The starting design is a nanobody against a bacterial DUF2267 domain-containing protein. All structures and effects described here are computed predictions and may not reflect real binding.

Target sequence: MRDELLEPVEATVSDNFKHRAMSHMERAFDDADDDGIPVDAVAHAALFAALTTLVECFGEESVARLVAELPEKISSGGYTLLRTLQ

Starting nanobody: QVQLQESGGGLVQPGGSLRLSCAASGSISSISVMGWYRQVPGKERELVATIISGGGTNFADSARGRFTISRGNAKNTVYLQMNNLKPEDTAVYYCWSDALFTPEPATWGQGTQVTVSS

Computed backbone of the complex, before any changes:
Amino acid sequence: MRDELLEPVEATVSDNFKHRAMSHMERAFDDADDDGIPVDAVAHAALFAALTTLVECFGEESVARLVAELPEKISSGGYTLLRTLQ
Amino acid sequence: QVQLQESGGGLVQPGGSLRLSCAASGSISSISVMGWYRQVPGKERELVATIISGGGTNFADSARGRFTISRGNAKNTVYLQMNNLKPEDTAVYYCWSDALFTPEPATWGQGTQVTVSS
């Protein structure tokens, strides 16, 4: 029989904290949809939770400067789904 | 894309100090975070310190009060000043950069070894 070695799964997974966080948020949106909660209500709640968390971590002034750049990203299509072009 | 290069690691006695540097090349998002994680073999990487493009900083409890994080004049270099080093600070330290509010994966440096031993 071949010996099986335990892989350092924790090390591999920790390289992707952003991906793991995004997966959790996707599940939260899916769960709320399954409960019949309108998606815009979920989006507003998520934004409030994100802002309060960021302010707690970094302070009001820093967060205000950070998000002041979002209007330009929105207007330039940074959050508009892209379609494959032929 | 963004490439990160750490420097400043090495061997130091308990109570000593080290200054880690991370130089970024390529395009860095104007809405970004940079910082440091560390990893002991067999454990998950853990946050040490971050600095967001808005200027705010955040620290793990183990680093708070002993470490400071700053950016260079051109904003493409990040420094971690580590004071009063302890044996439990022994780890590989990784520079890390992320464009905020986007799905693109973060960028990691290759790591620099910090060893605190008598």
């Amino acid at each position: 029989m071949r010996d099986e070695l335990l892989e350092p799964v924790e090390a591999t997974v920790s390289d992707n904290f952003k991906h793991r966080a995004m997966s959790h948020m996707e599940r939260a949106f899916d769960d709320a949809d399954d409960d019949g909660i309108p998606v815009d209500a979920v989006a507003h709640a998520a934004l409030f939770a994100a802002l309060t968390t960021l302010v707690e971590c970094f302070g009001e002034e820093s967060v205000a400067r950070l998000v002041a750049e979002l209007p330009e990203k929105i207007s330039s299509g940074g959050y508009t789904l892209l379609r494959t072009l032929q | 894309q963004v490439q990160l290069q750490e420097s400043g690691g090495g061997l130091v006695q308990p109570g000593g100090s080290l200054r880690l540097s991370c130089a970024a090349s390529g395009s860095i998002s104007s809405i970004s975070v940079m910082g440091w994680y560390r990893q002991v073999p067999g454990k998950e990487r853990e946050l040490v310190a971050t600095i967001i493009s808005g200027g705010g900083t955040n620290f793990a409890d183990s680093a708070r009060g002993r470490f400071t994080i700053s950016r260079g004049n051109a904003k493409n270099t990040v420094y971690l000043q580590m004071n009063n080093l302890k044996p439990e600070d022994t780890a590989v330290y990784y520079c890390w950069s992320d464009a905020l509010f986007t799905p693109e994966p973060a960028t990691w440096g290759q790591g620099t070894q910090v060893t605190v031993s008598s």

Numbering runs sequentially along each chain, not by an antibody scheme. The binder's CDR1 rests against target L66, E69 and K73, and CDR2 covers target F58 and S62. CDR3 holds target K18 through backbone hydrogen bonds and a salt bridge, and sets its F101 among target L54, L66 and L70. Framework Y37 and E44 meet target F17 and R20. Each mutant is made from the baseline, the best design so far.

Does I52L with N58Y weaken or strengthen the predicted association, given that both original residues touch target F58 and I52 also meets target S62?

It strengthens it, and this mutant becomes the baseline. L52 keeps only target F58, Y58 covers target C57 and F58, and binder S30 loses its hydrogen bond to target E69. The aromatic ring may bury more nonpolar surface, though either replacement could be responsible.

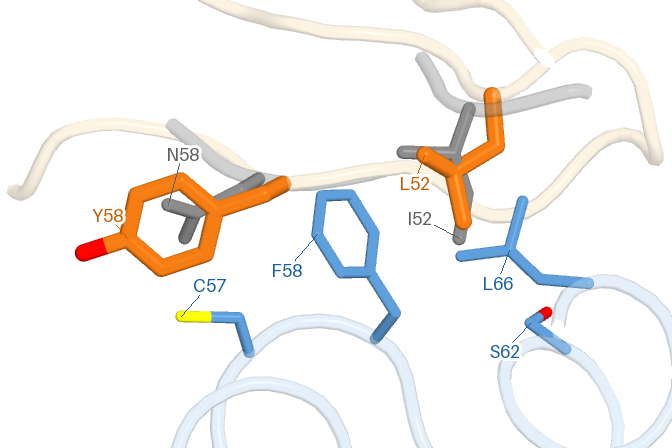
I52L and N58Y beside target C57, F58 and S62, with old side chains gray, new ones orange and target residues blue. The close-ups each come from a single predicted structure, whose polar contacts are dashed; the text counts only contacts that most of the models share.

Do T57I, L100Q and F101L weaken binding, when T57 grazes target C57 and F58, L100 touches target L66, and F101 contacts target L66, L70 and Y79?

Yes, they are predicted to. The mutant cannot be placed reliably, perhaps because a polar glutamine and a smaller leucine cover the target's leucines less well.

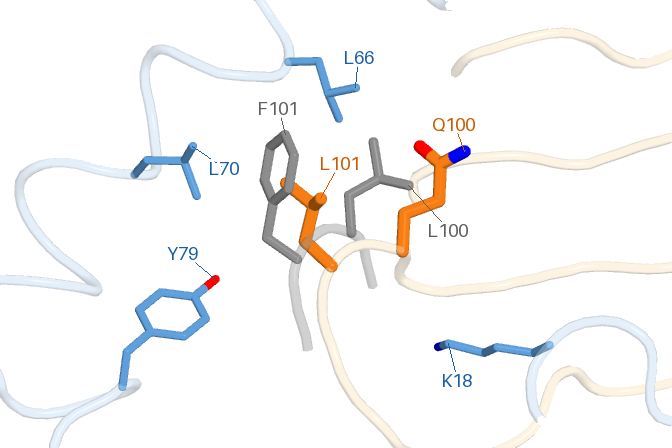
F101L and L100Q near target L66, L70 and Y79.

Is the G56A, F101D, E104G mutant a downgrade? G56 skims target F58 and S62, F101 lies against target L66 and L70, and the E104 backbone bonds to target K18.

Yes, a large predicted downgrade, with no dependable pose. Burying a carboxylate among leucines is probably costly, although the other replacements may contribute.

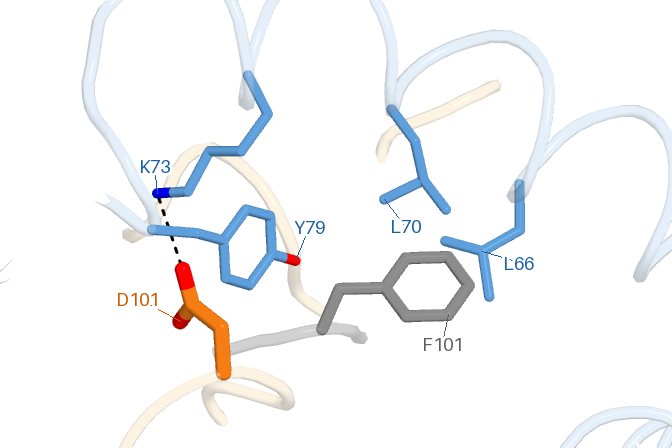
F101D near target L66, L70 and Y79.

Do I31F, T50L and G56L weaken or strengthen the association? I31 rests on target L66, E69 and K73, while T50 and G56 lightly brush target F58.

They weaken it greatly in the prediction, leaving the binder's position uncertain. All three add bulk, so crowding is plausible.

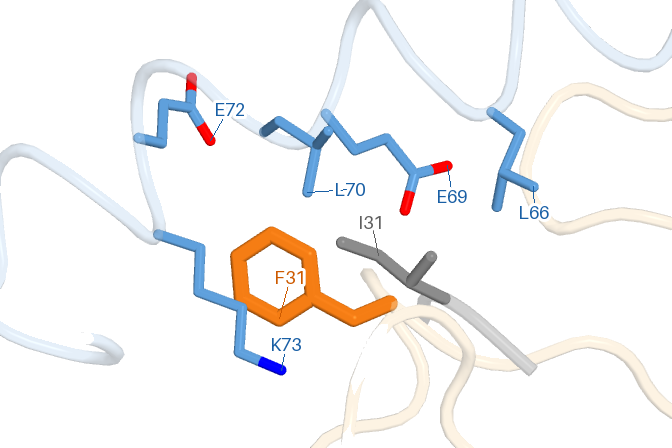
I31F beside target L66, E69 and K73.

Does I31F weaken binding when paired with G56F, which puts a ring where glycine skims target F58 and S62?

Yes, predicted binding is far worse, again without a clear pose. T50L is therefore not needed for such a loss, but the effects at binder positions 31 and 56 remain entangled.

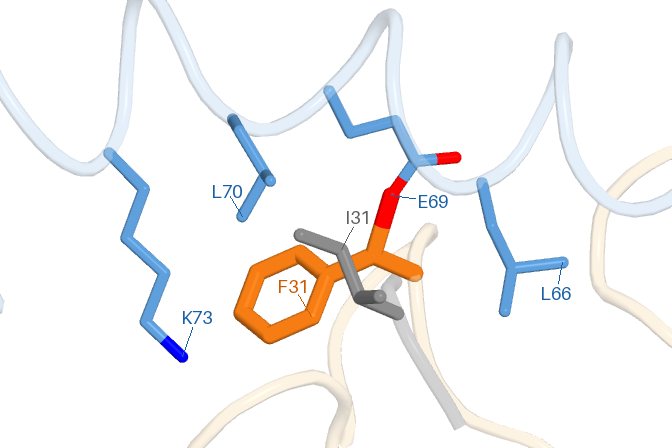
I31F with target L66, E69, L70 and K73.

Should I31T, D98R and F101T count as a downgrade, given that I31 and F101 both touch target L66 and D98 forms a salt bridge with target K18?

Yes, a steep one by prediction, and no trustworthy pose emerges. The threonines offer less nonpolar surface, and arginine may repel the target lysine.

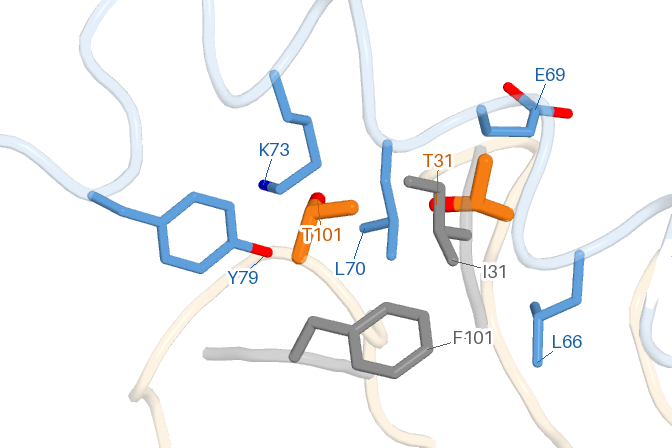
F101T and I31T, laid onto the earlier design's pose, near target L66, E69, L70 and K73.

Do S30G, T50D and D98Y loosen or tighten the association? S30 just reaches target E69, T50 brushes target F58, and D98 pairs with target K18.

They are expected to loosen it greatly. The new contacts are uncertain, but tyrosine cannot keep the salt bridge, and aspartate may sit poorly beside the target's phenyl ring.

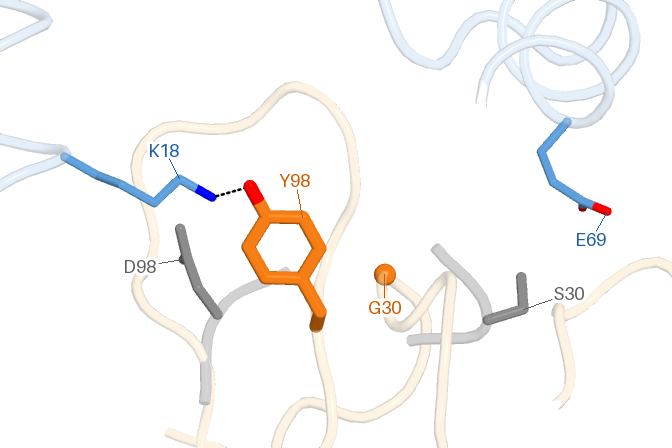
D98Y and S30G with target K18 and E69.

Do L52F, D98N and L100W weaken binding, where the old residues touch target F58, K18 and L66 respectively?

Yes, the computed loss is large, and the pose is unresolved. Asparagine keeps aspartate's shape without its charge, which hints that charge matters, though the two added aromatics could also be too bulky.

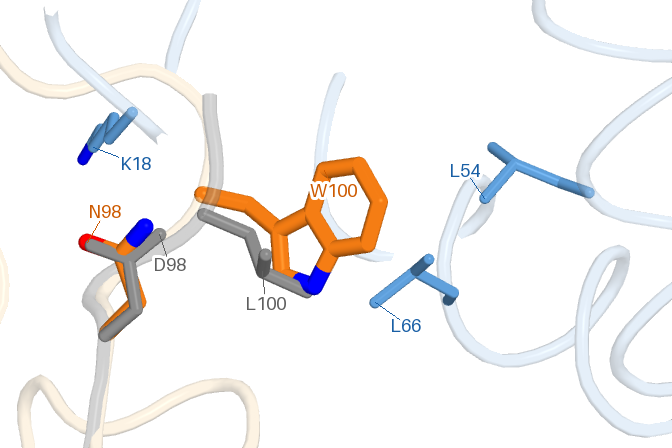
L100W and D98N near target K18, L54 and L66.

Is Y58V with T102Y a step down, when binder Y58 covers target C57 and F58 and the T102 backbone bonds to target K18?

Yes, a long step down in predicted binding, with no convincing placement. Valine may be too short to cover that patch, or the new tyrosine may disturb CDR3.

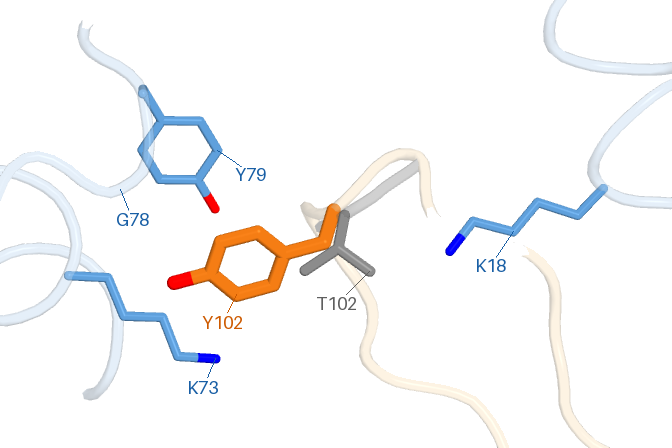
T102Y near target K18, K73 and Y79.

Do L52E and P103L, at residues touching target F58 and M22 respectively, weaken or strengthen the association?

They weaken the modelled association, and the pose shifts. E52 leaves target F58 for S62, L66 and a salt bridge with R65, while L103 keeps target M22 and adds a backbone bond to target H19. However, the framework loses its contacts with target F17 and R20, and binder D98 fits less closely against target K18. These losses probably outweigh the gains.

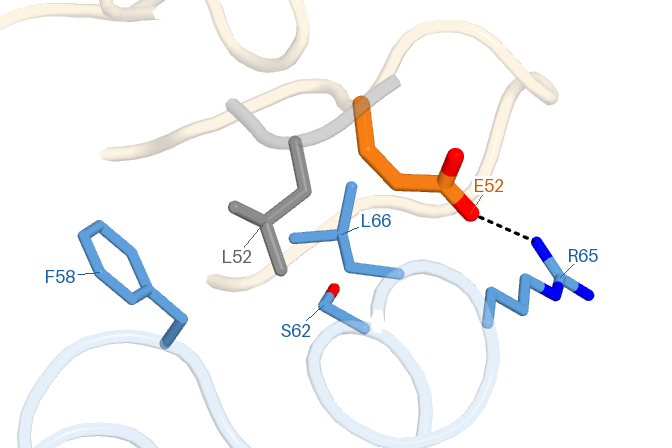
L52E among target F58, S62, R65 and L66.

Is the G54D, T57A, P103R mutant a downgrade? G54 only grazes target R65, T57 skims target C57 and F58, and P103 leans on target M22.

No, it is a predicted upgrade, and all three replacements join the baseline. D54 nestles against target S62 and R65, with a hydrogen bond to the first and a salt bridge to the second. A57 and R103 keep the earlier contacts, so the aspartate is the likeliest contributor, though it is not tested alone.

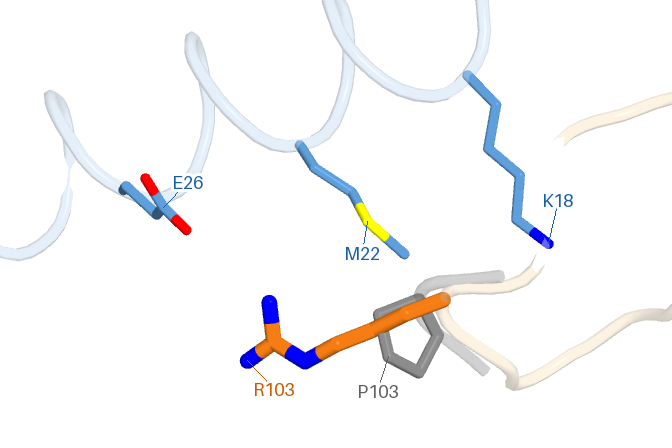
P103R near target K18, M22 and E26.

Do D54E and R103K weaken binding, keeping the same charges where D54 holds target S62 and R65 and R103 touches target M22?

Yes, according to the prediction. K103 still touches target M22, but E54 loses both polar links and lies near the negative charge of target E69. The extra methylene seems to carry the acid past its partners.

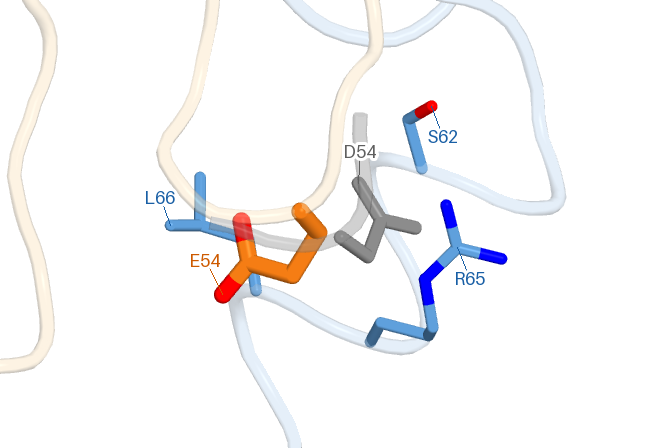
D54E beside target S62, R65 and L66.

Should I31V with F101L be considered a downgrade, when I31 touches target E69 and K73 and F101 spans target L66 and L70?

Yes, a computed downgrade. V31 makes no lasting contact, and L101 loses target L66 while keeping target L70 and the backbone bond to target Y79. Binder E44 also slips off target F17. Both smaller side chains appear to underfill their sites.

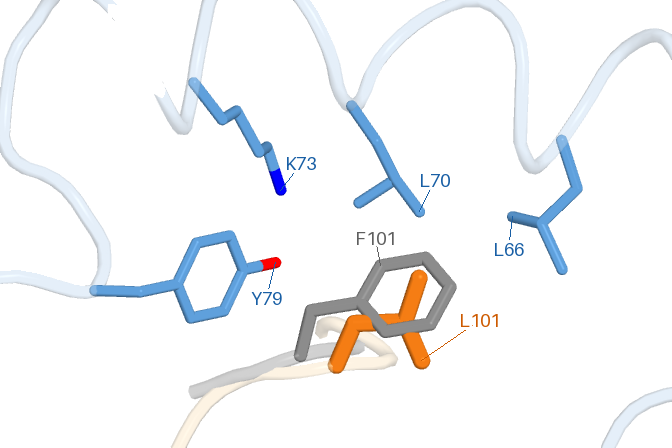
F101L with target L66, L70 and Y79.

Do Y58R and A99Y weaken or strengthen the association, given that binder Y58 covers target C57 and F58 and the A99 backbone bonds to target K18?

They weaken the predicted association sharply. Both positions keep those contacts, so their partners alone do not explain the drop. Binder I31 does lose target E69 and K73, suggesting an indirect effect on CDR1.

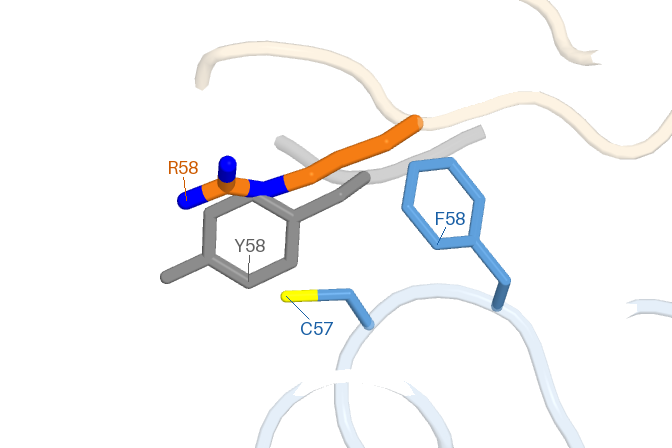
Y58R beside target C57 and F58.

Do I31L, S32N, V33I and A99E weaken binding? I31 touches target E69 and K73, S32 and V33 have no consistent partner, and the A99 backbone bonds to target K18.

No, they strengthen predicted binding, and all four enter the baseline. L31 adds target L66, and binder S30 settles against target E69 and regains its hydrogen bond. N32 stays free, I33 grazes target F58, and E99 keeps the backbone bond. Leucine's shape may seat CDR1 better, and an acid near target K18 may help, but the credit cannot be divided.

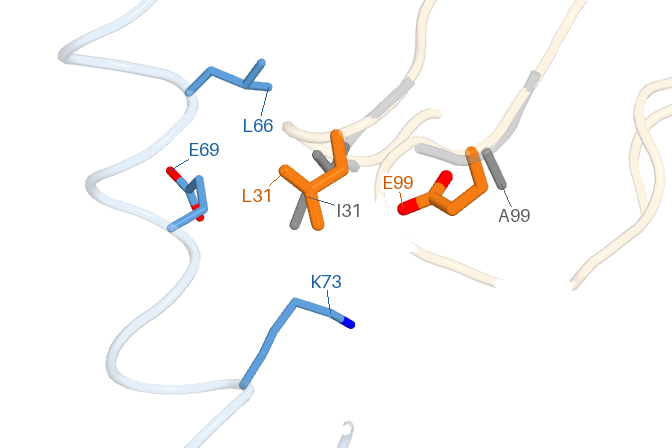
I31L and A99E with target L66, E69 and K73.

Is the I33F, D98W, T102K mutant a downgrade, when I33 grazes target F58 and both D98 and T102 grip target K18?

Yes, a large one is predicted. Binder F33 and T50 now press against target F58, but W98 touches target K18 without a salt bridge, and K102 keeps only the backbone bond to it. Removing an acid and adding a positive charge beside that lysine probably costs more than the new packing returns.

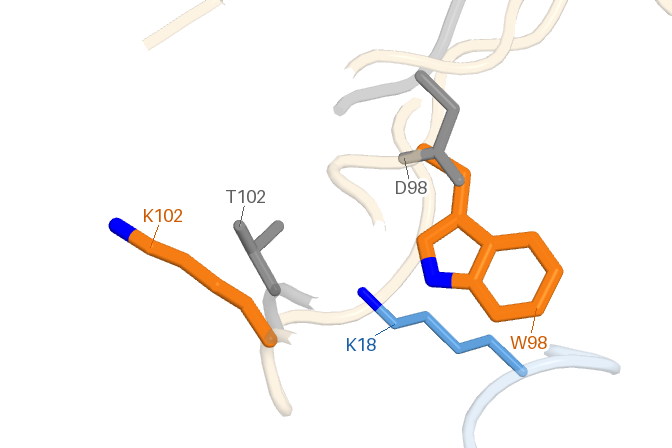
T102K and D98W around target K18.

Do L52K and P105F weaken or strengthen the association, where L52 rests on target F58 and P105 has no regular contact?

They are predicted to weaken it greatly. K52 keeps target F58 and hydrogen-bonds to target S62, and F105 reaches target N16 and H19, but binder D54 loses its close fit against target S62. The cause is unclear, though partly burying lysine's charge may be costly.

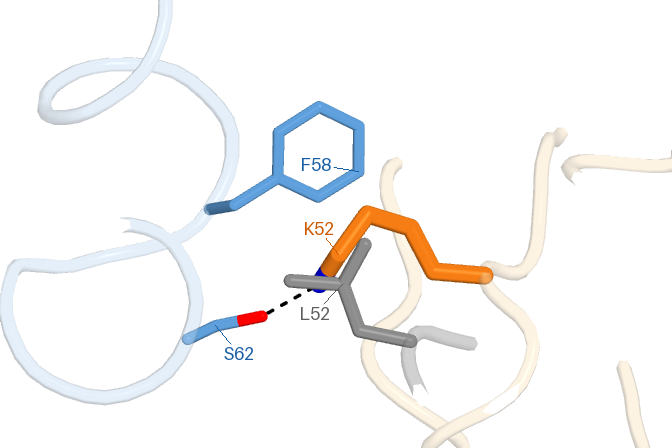
L52K beside target F58 and S62.

Which design comes out best overall?

It is the one carrying I31L, S32N, V33I, I52L, G54D, T57A, N58Y, A99E and P103R. It is predicted to bind far better than the start, with moderate confidence in the interface. In this complex, binder R103 also forms a salt bridge with target E26.

Final sequence: QVQLQESGGGLVQPGGSLRLSCAASGSISSLNIMGWYRQVPGKERELVATILSDGGAYFADSARGRFTISRGNAKNTVYLQMNNLKPEDTAVYYCWSDELFTREPATWGQGTQVTVSS

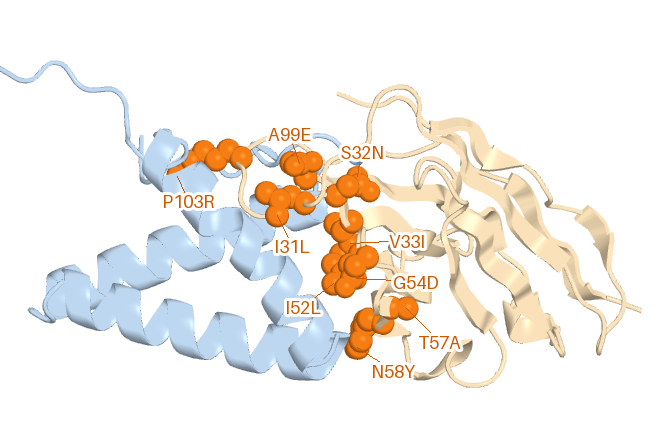
The whole final complex, with the target pale blue, the binder pale orange and side chains that differ from the start as orange spheres.

What does this target want from a binder?

The predictions favor well-fitted nonpolar contacts: binder L31 and F101 around target L66, and binder L52 and Y58 around target F58. They also favor matched charges, with binder D98 at target K18, the short acid D54 at target S62 and R65, and possibly R103 at target E26. The CDR3 backbone bonds to target K18 and the framework contacts with target F17 and R20 appear worth preserving.

Because replacements always come in groups, the warnings are inferences. Every mutant that replaces binder D98 or F101, enlarges G56, or puts a charge at position 52 is predicted to bind worse. So are those with a smaller or aromatic residue at binder position 31, a longer acid at 54, or valine or arginine at 58. New contacts seem to help most when the existing anchors stay in place.